Binder edits against heptaprenylglyceryl phosphate synthase

The binder lays two helices across a surface of heptaprenylglyceryl phosphate synthase where helices and loops present both hydrophobic and charged side chains. All structures here are computed, and every outcome rests on a model's assessment of the interface, not on measurement.

Target sequence: MYDVTEWKHVFKLDPNKDLPDEQLEILCESGTDAVIIGGSDGVTEDNVLRMMSKVRRFLVPCVLEVSAIEAIVPGFDLYFIPSVLNSKNADWIVGMHQKAMKEYGELMSMEEIVAEGYCIANPDCKAAALTEADADLNMDDIVAYARVSELLQLPIFYLEYSGVLGDIEAVKKTKAVLETSTLFYGGGIKDAETAKQYAEHADVIVVGNAVYEDFDRALKTVAAVKGE

Starting binder, the first lead: PTKEEVRENIEEVLSRKKRAQKRFPIFLKIRLRIKMEEEPGTEEELLPKVLEENKGHIEIGDDVLEIFEDQLKDFIKEYNELN

A model of the two together, with the target as the first chain:
Amino acid sequence: MYDVTEWKHVFKLDPNKDLPDEQLEILCESGTDAVIIGGSDGVTEDNVLRMMSKVRRFLVPCVLEVSAIEAIVPGFDLYFIPSVLNSKNADWIVGMHQKAMKEYGELMSMEEIVAEGYCIANPDCKAAALTEADADLNMDDIVAYARVSELLQLPIFYLEYSGVLGDIEAVKKTKAVLETSTLFYGGGIKDAETAKQYAEHADVIVVGNAVYEDFDRALKTVAAVKGE
Amino acid sequence: PTKEEVRENIEEVLSRKKRAQKRFPIFLKIRLRIKMEEEPGTEEELLPKVLEENKGHIEIGDDVLEIFEDQLKDFIKEYNELN
């Protein structure tokens, strides 16, 4: 099965956003370690399945990041189950997980499920609003959430800044306290230079919004991270 | 590509196909179980409704299996043509 500790770079695609088939092909064959399908707005069974079937034309690992129980469908290599550690709503921490396992626990083996400790550090993003996250965090808060990920032995600690570039010092200090959790960083990575810079400290660089803003620049982040 | 790399692709696609063949029927069984909790009726009475409500999943599942079958055919041909 797939080992996310070997990954360096992933693209995150929103099934509710249209990407021309030609660009999707280039992206899926770019050398990125995985394509994660996930979003916080307008995600449906239909658009998830449709995007999955398109990605399945390529060998790249195809991952569903589960944001809603009704979007849990077969056909993916891995299922990332986020626990939003800094949410004020217990449903986003453990409640939705319990419901998902009750209904769909038989569908997936545990080796295909990867729990993510999500730390949303941008209070102005849609994900923070959706998950009711307490996202106005200082450095000590972020590092403490990374330590919570270690305490819980989560496979992934995901530091999420969404469409803005996060403080690289937070990434460095977070990595310094993570021994078992793999550090995923997402937010504001828009070009090769920035991707390379953040990849020196995060284990995995997640490139999402940039795909839709400037596809050619987003594509260059793959070689910047993996070509070293 | 090397012959070893093509073999690895064949094994990967075979694994994907095997998992998809197992999981799409399990998914439908889960949806049927959920439907039986929501409405009165036997499995036989509710199954047609579940199949119609999940027609998109069934079609995508068939499409995905066909994609894997075509990939396997192409990779096996490539493997046999390499030294």

1. Problem: Binder F27, in the first helix, rests on target V73, P74, Y104 and L107. Imagine a mutant differing only by F to Q at position 27. How would its affinity compare? Solution: Predicted affinity is far lower, and the binder cannot be placed reliably. A polar amide probably cannot replace the ring on this hydrophobic patch.

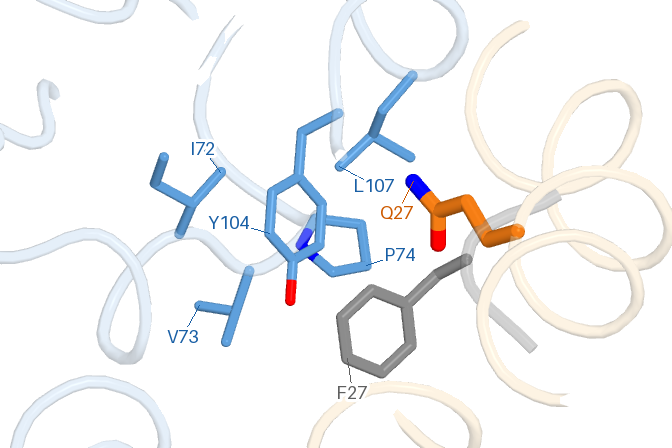
F to Q at position 27, overlaid on the lead's pose near target P74 and Y104, with the old side chain gray, the new orange and target residues blue. These views use one predicted model apiece and draw its polar contacts as dashes; only those that persist from model to model count as bonds in the text.

2. Problem: Binder R31 forms a salt bridge with target E45 and a hydrogen bond with Y104, while binder I34 touches target E103. Briefly: R to W at position 31, I to F at position 34, and binding? Solution: The pair impairs predicted binding. F34 meets target E103 and Y104, but W31 finds no lasting partner. Losing the charge pair may contribute.

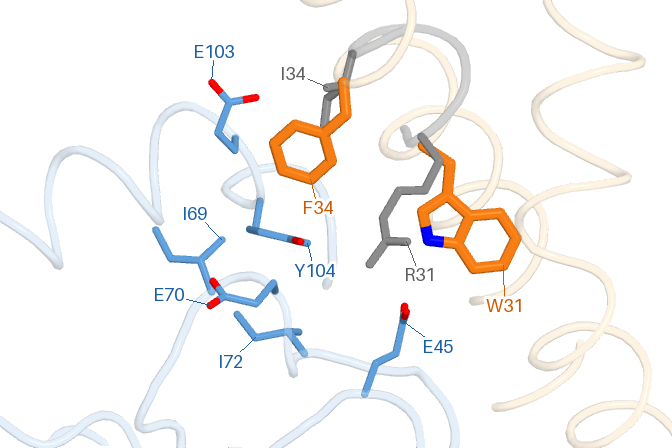
R to W at position 31 and I to F at position 34, near target E45, E103 and Y104.

3. Problem: Binder R16 pairs with target D77 and hydrogen-bonds to Y2 and the F58 and L59 backbone. Binder R23 engages target L107 and E112. Is R to Y at position 16 with R to V at position 23 an upgrade? Solution: No, a large predicted downgrade, leaving the binding mode uncertain. Removing two charges that face acidic residues is a plausible cause.

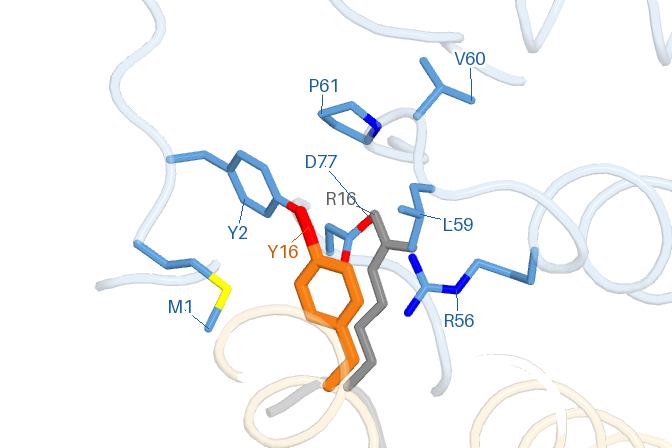
R to Y at position 16, near target Y2, L59 and D77.

4. Problem: Those same arginines link the current lead to target D77 and E112. Imagine R to G at position 16 and R to P at position 23. How would affinity compare? Solution: It is predicted to be far lower, with no dependable placement. Neither residue can form a salt bridge, and both may destabilize the helix.

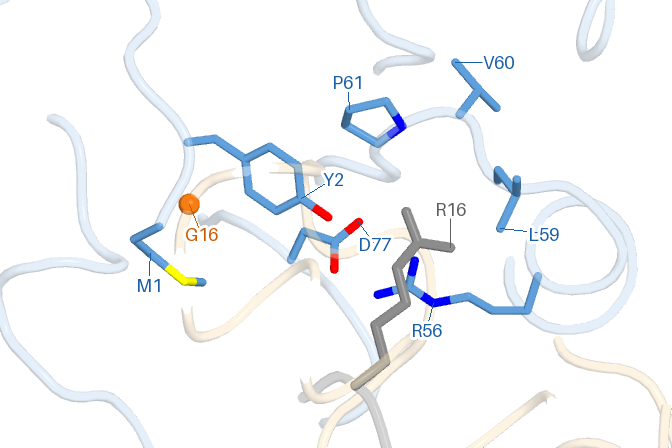
R to G at position 16, overlaid on the lead's pose near target Y2, L59 and D77.

5. Problem: Binder F27 covers the patch around target P74, and binder R31 reaches target E45 and Y104. What do F to A at position 27 and R to Q at position 31 do to binding? Solution: They severely impair it in the prediction, and no convincing complex emerges. Lost hydrophobic bulk and lost charge could both matter.

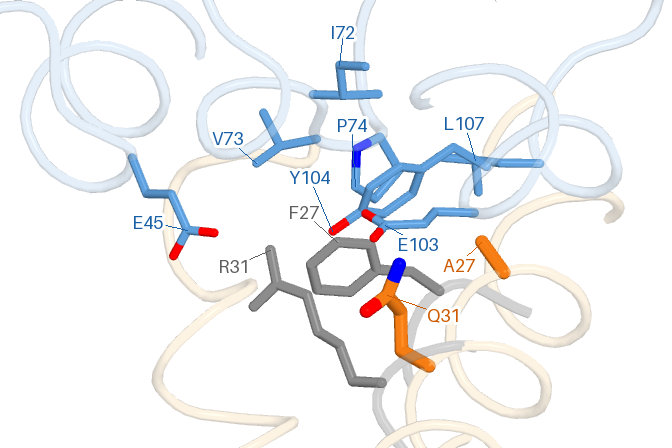
F to A at position 27 and R to Q at position 31, overlaid on the lead's pose near target E45, P74 and Y104.

6. Problem: Binder E12 hydrogen-bonds to target Y2 but lies near the similarly charged D77. Binder R23 holds target L107 and E112. Is E to L at position 12 with R to V at position 23 an upgrade? Solution: Yes, a predicted upgrade, and it becomes the current lead. L12 grazes target Y2 and L59, V23 sits on target P74, and binder R19 trades target D77 for the L107 backbone. Relief of charge repulsion may help, though this mutant cannot separate the edits.

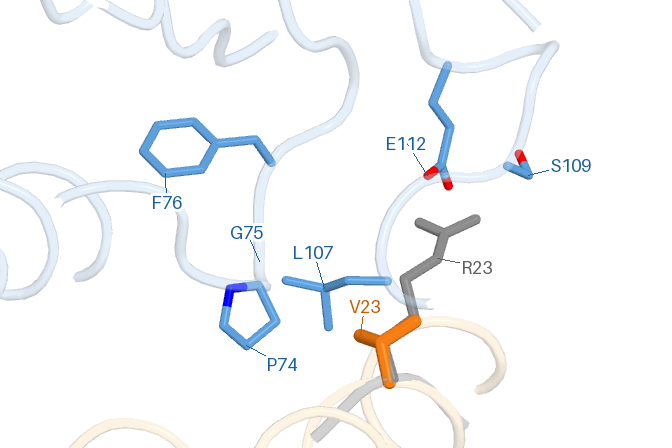
R to V at position 23, near target P74, L107 and E112.

7. Problem: Binder R16 bonds to target Y2, D77 and the L59 and V60 backbone, while binder F24 covers target P74 and G75. Imagine R to K at position 16 and F to L at position 24. How would affinity compare? Solution: Computed affinity is far lower. K16 keeps most polar partners but loses V60 and the packing against L59, and L24 makes no consistent contact. Both replacements may be too small to fill their sites.

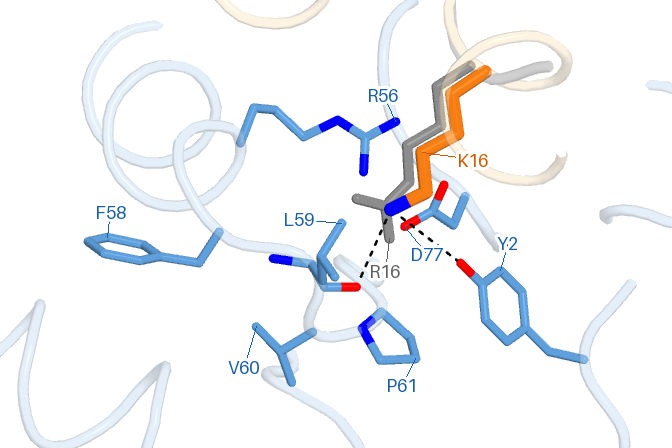
R to K at position 16, near target Y2, L59, V60 and D77.

8. Problem: Binder R31 pairs with target E45. Briefly: R to K at position 31 and binding? Solution: It improves predicted binding, so K31 joins the current lead. Lysine makes the same salt bridge, and the contacts do not explain the gain.

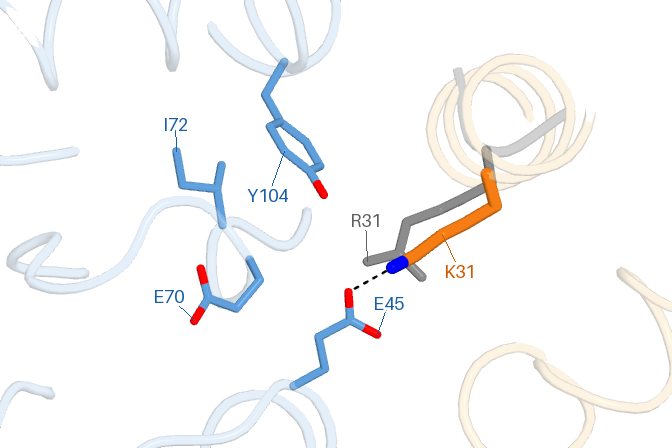
R to K at position 31, near target E45 and Y104.

9. Problem: Binder R19 forms a salt bridge with target E112 and a hydrogen bond with the L107 backbone. Is R to Y at position 19 an upgrade? Solution: No, a predicted downgrade. Y19 hydrogen-bonds to both partners and leans on E112. A bulky, neutral ring may suit this acidic spot poorly.

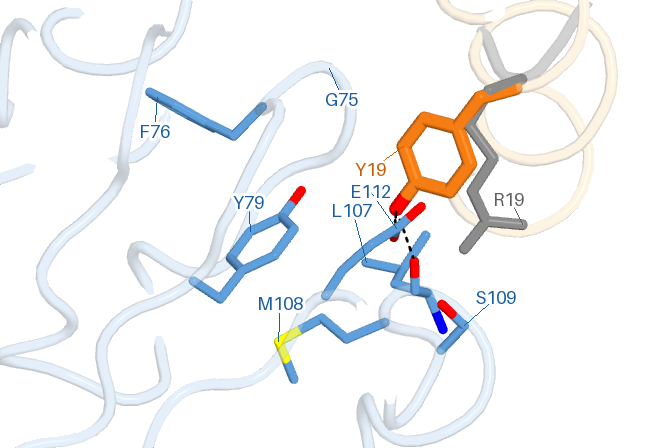
R to Y at position 19, near target L107 and E112.

10. Problem: Binder I26 touches target E106 and L107, and binder E37 sits near another acid, target E103. Imagine I to K at position 26 and E to R at position 37. How would affinity compare? Solution: Predicted affinity is roughly unchanged, so the current lead stays. R37 gains a salt bridge with E103, while K26 keeps only the E106 contact. The effects may cancel, or both may be small.

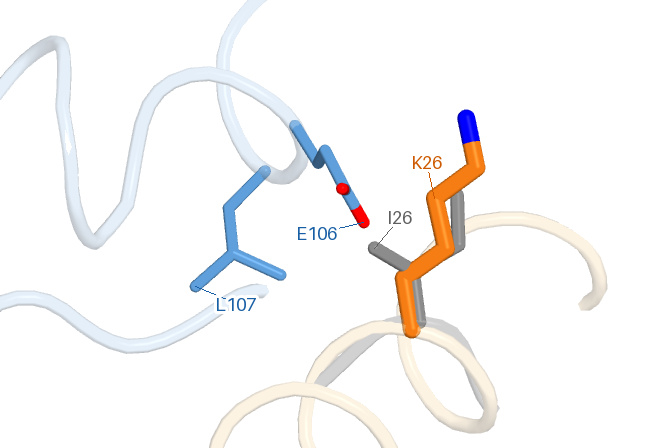
I to K at position 26, near target E106 and L107.

11. Problem: Binder V23 lies against target P74. What does V to R at position 23 do to binding? Solution: It has little predicted effect, and this mutant is set aside. R23 regains target L107 and E112, and binder R19 returns to target D77. Either residue seems acceptable here, which suggests that the edit at position 12 drives the gain in mutant 6.

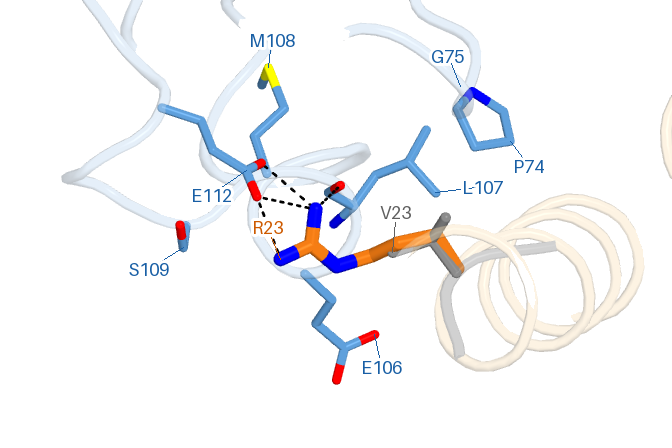
V to R at position 23, near target P74, L107 and E112.

12. Problem: Binder V23 touches target P74, and binder F27 covers target V73, P74 and L107. Is V to R at position 23 with F to W at position 27 an upgrade? Solution: Yes, a predicted upgrade, and both edits enter the current lead. R23 reaches P74, L107 and E112, while W27 covers P74 and L107 and hydrogen-bonds to target E45. Since R23 alone changes little, tryptophan probably supplies the gain, offering a broad ring with a hydrogen-bond donor.

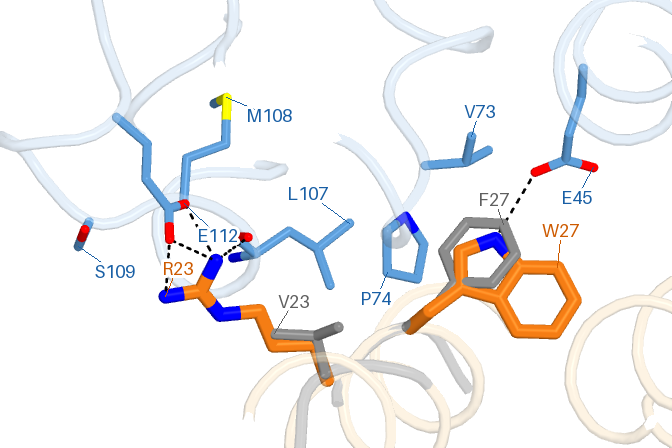
V to R at position 23 and F to W at position 27, near target E45, P74, L107 and E112.

13. Problem: Binder I30 rests on target Y104 and L107, and binder R33 pairs with target E106. Imagine I to K at position 30 and R to N at position 33. How would affinity compare? Solution: Modelled affinity is comparable, and neither edit is kept. K30 still touches Y104 and bonds to the backbone of target E103, while N33 has no stable partner. The salt bridge may be dispensable, or the new bond may compensate.

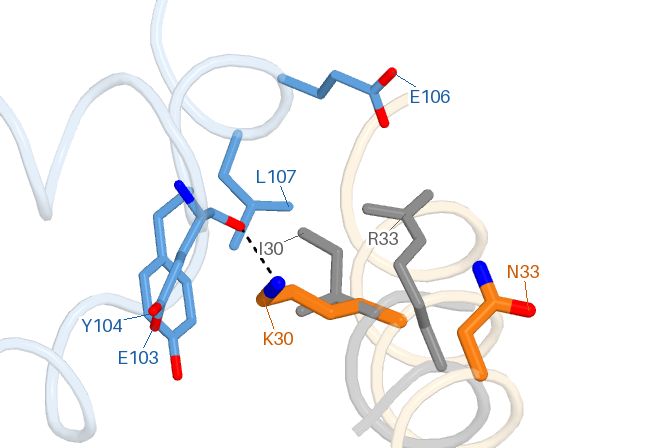
I to K at position 30 and R to N at position 33, near target E103, Y104 and E106.

14. Problem: Binder R23 contacts target P74 and L107 and pairs with E112. Briefly: R to Q at position 23 and binding? Solution: No clear effect is predicted, so R23 stays. Q23 touches the same hydrophobic residues and hydrogen-bonds to target E112 and the G75 backbone. Positive charge appears optional here.

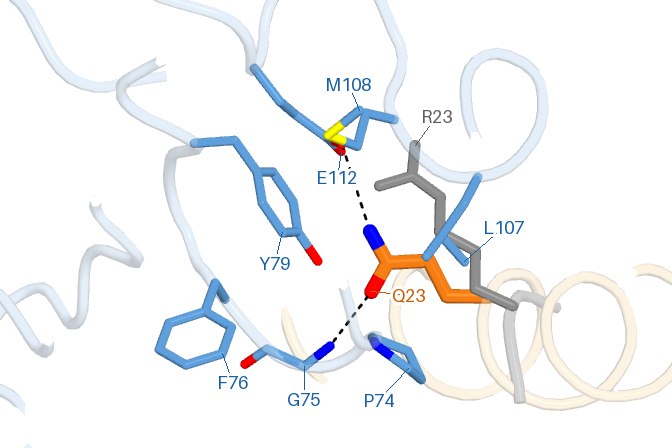
R to Q at position 23, near target P74, G75, L107 and E112.

15. Problem: Binder R16 bonds to target Y2, L59 and D77, and binder F24 lies against target L49 and P74. Is R to A at position 16 with F to K at position 24 an upgrade? Solution: No, a large predicted downgrade. A16 only brushes target R56 and D77, and K24 holds no steady contact. Losing the polar network, the aromatic packing or both is the likely cause.

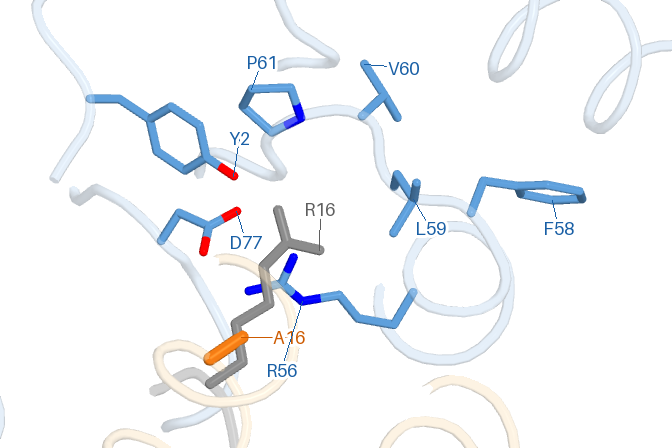
R to A at position 16, near target Y2, R56, L59 and D77.

16. Problem: Binder R19 forms salt bridges with target D77 and E112, while binder I34 skims target Y104. Imagine R to L at position 19 and I to Q at position 34. How would affinity compare? Solution: Expected affinity is about the same, and the current lead stands. L19 scarcely reaches E112, but Q34 hydrogen-bonds to target E103 and Y104. These bonds may offset the lost salt bridges, or those bridges may add little.

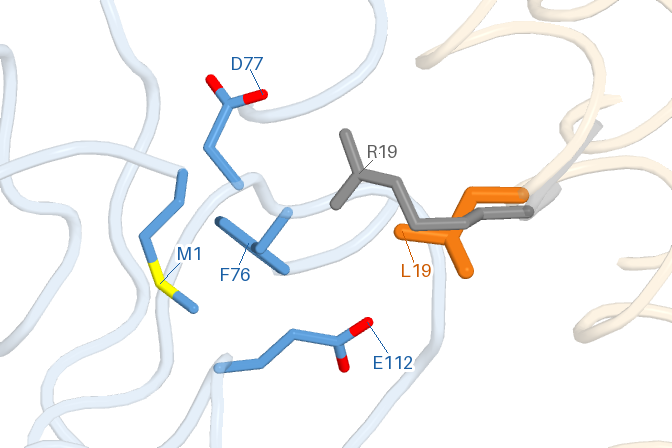
R to L at position 19, near target D77 and E112.

The best design is mutant 12, predicted to bind far better than the start. It carries E to L at position 12, F to W at position 27 and R to K at position 31, with the original arginine back at position 23.

Final sequence: PTKEEVRENIELVLSRKKRAQKRFPIWLKIKLRIKMEEEPGTEEELLPKVLEENKGHIEIGDDVLEIFEDQLKDFIKEYNELN

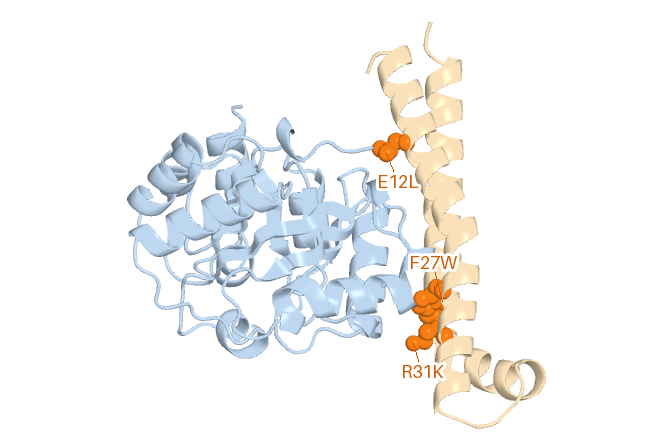
The whole final complex, with the target pale blue, the binder pale orange and side chains that differ from the start as orange spheres.

The predictions favor a large aromatic residue at binder position 27, preferably tryptophan, covering target P74 and L107 and reaching E45. They prefer lysine to arginine at position 31, opposite target E45, and apparently leucine to glutamate at position 12, near target D77. They also favor keeping binder R16 and F24: every mutant that replaces either fares far worse, although neither is edited alone. The binder's second helix, which runs along target L49 to L59, remains untested.

Binder position 23 accepts arginine, valine or glutamine, and paired polar edits at positions 26 and 37, or 30 and 33, make little predicted difference. The predictions argue against glutamine at position 27, tyrosine at 19, aromatics at 31 and 34 together and, less directly, alanine at 27 or helix-breaking residues at 16 and 23.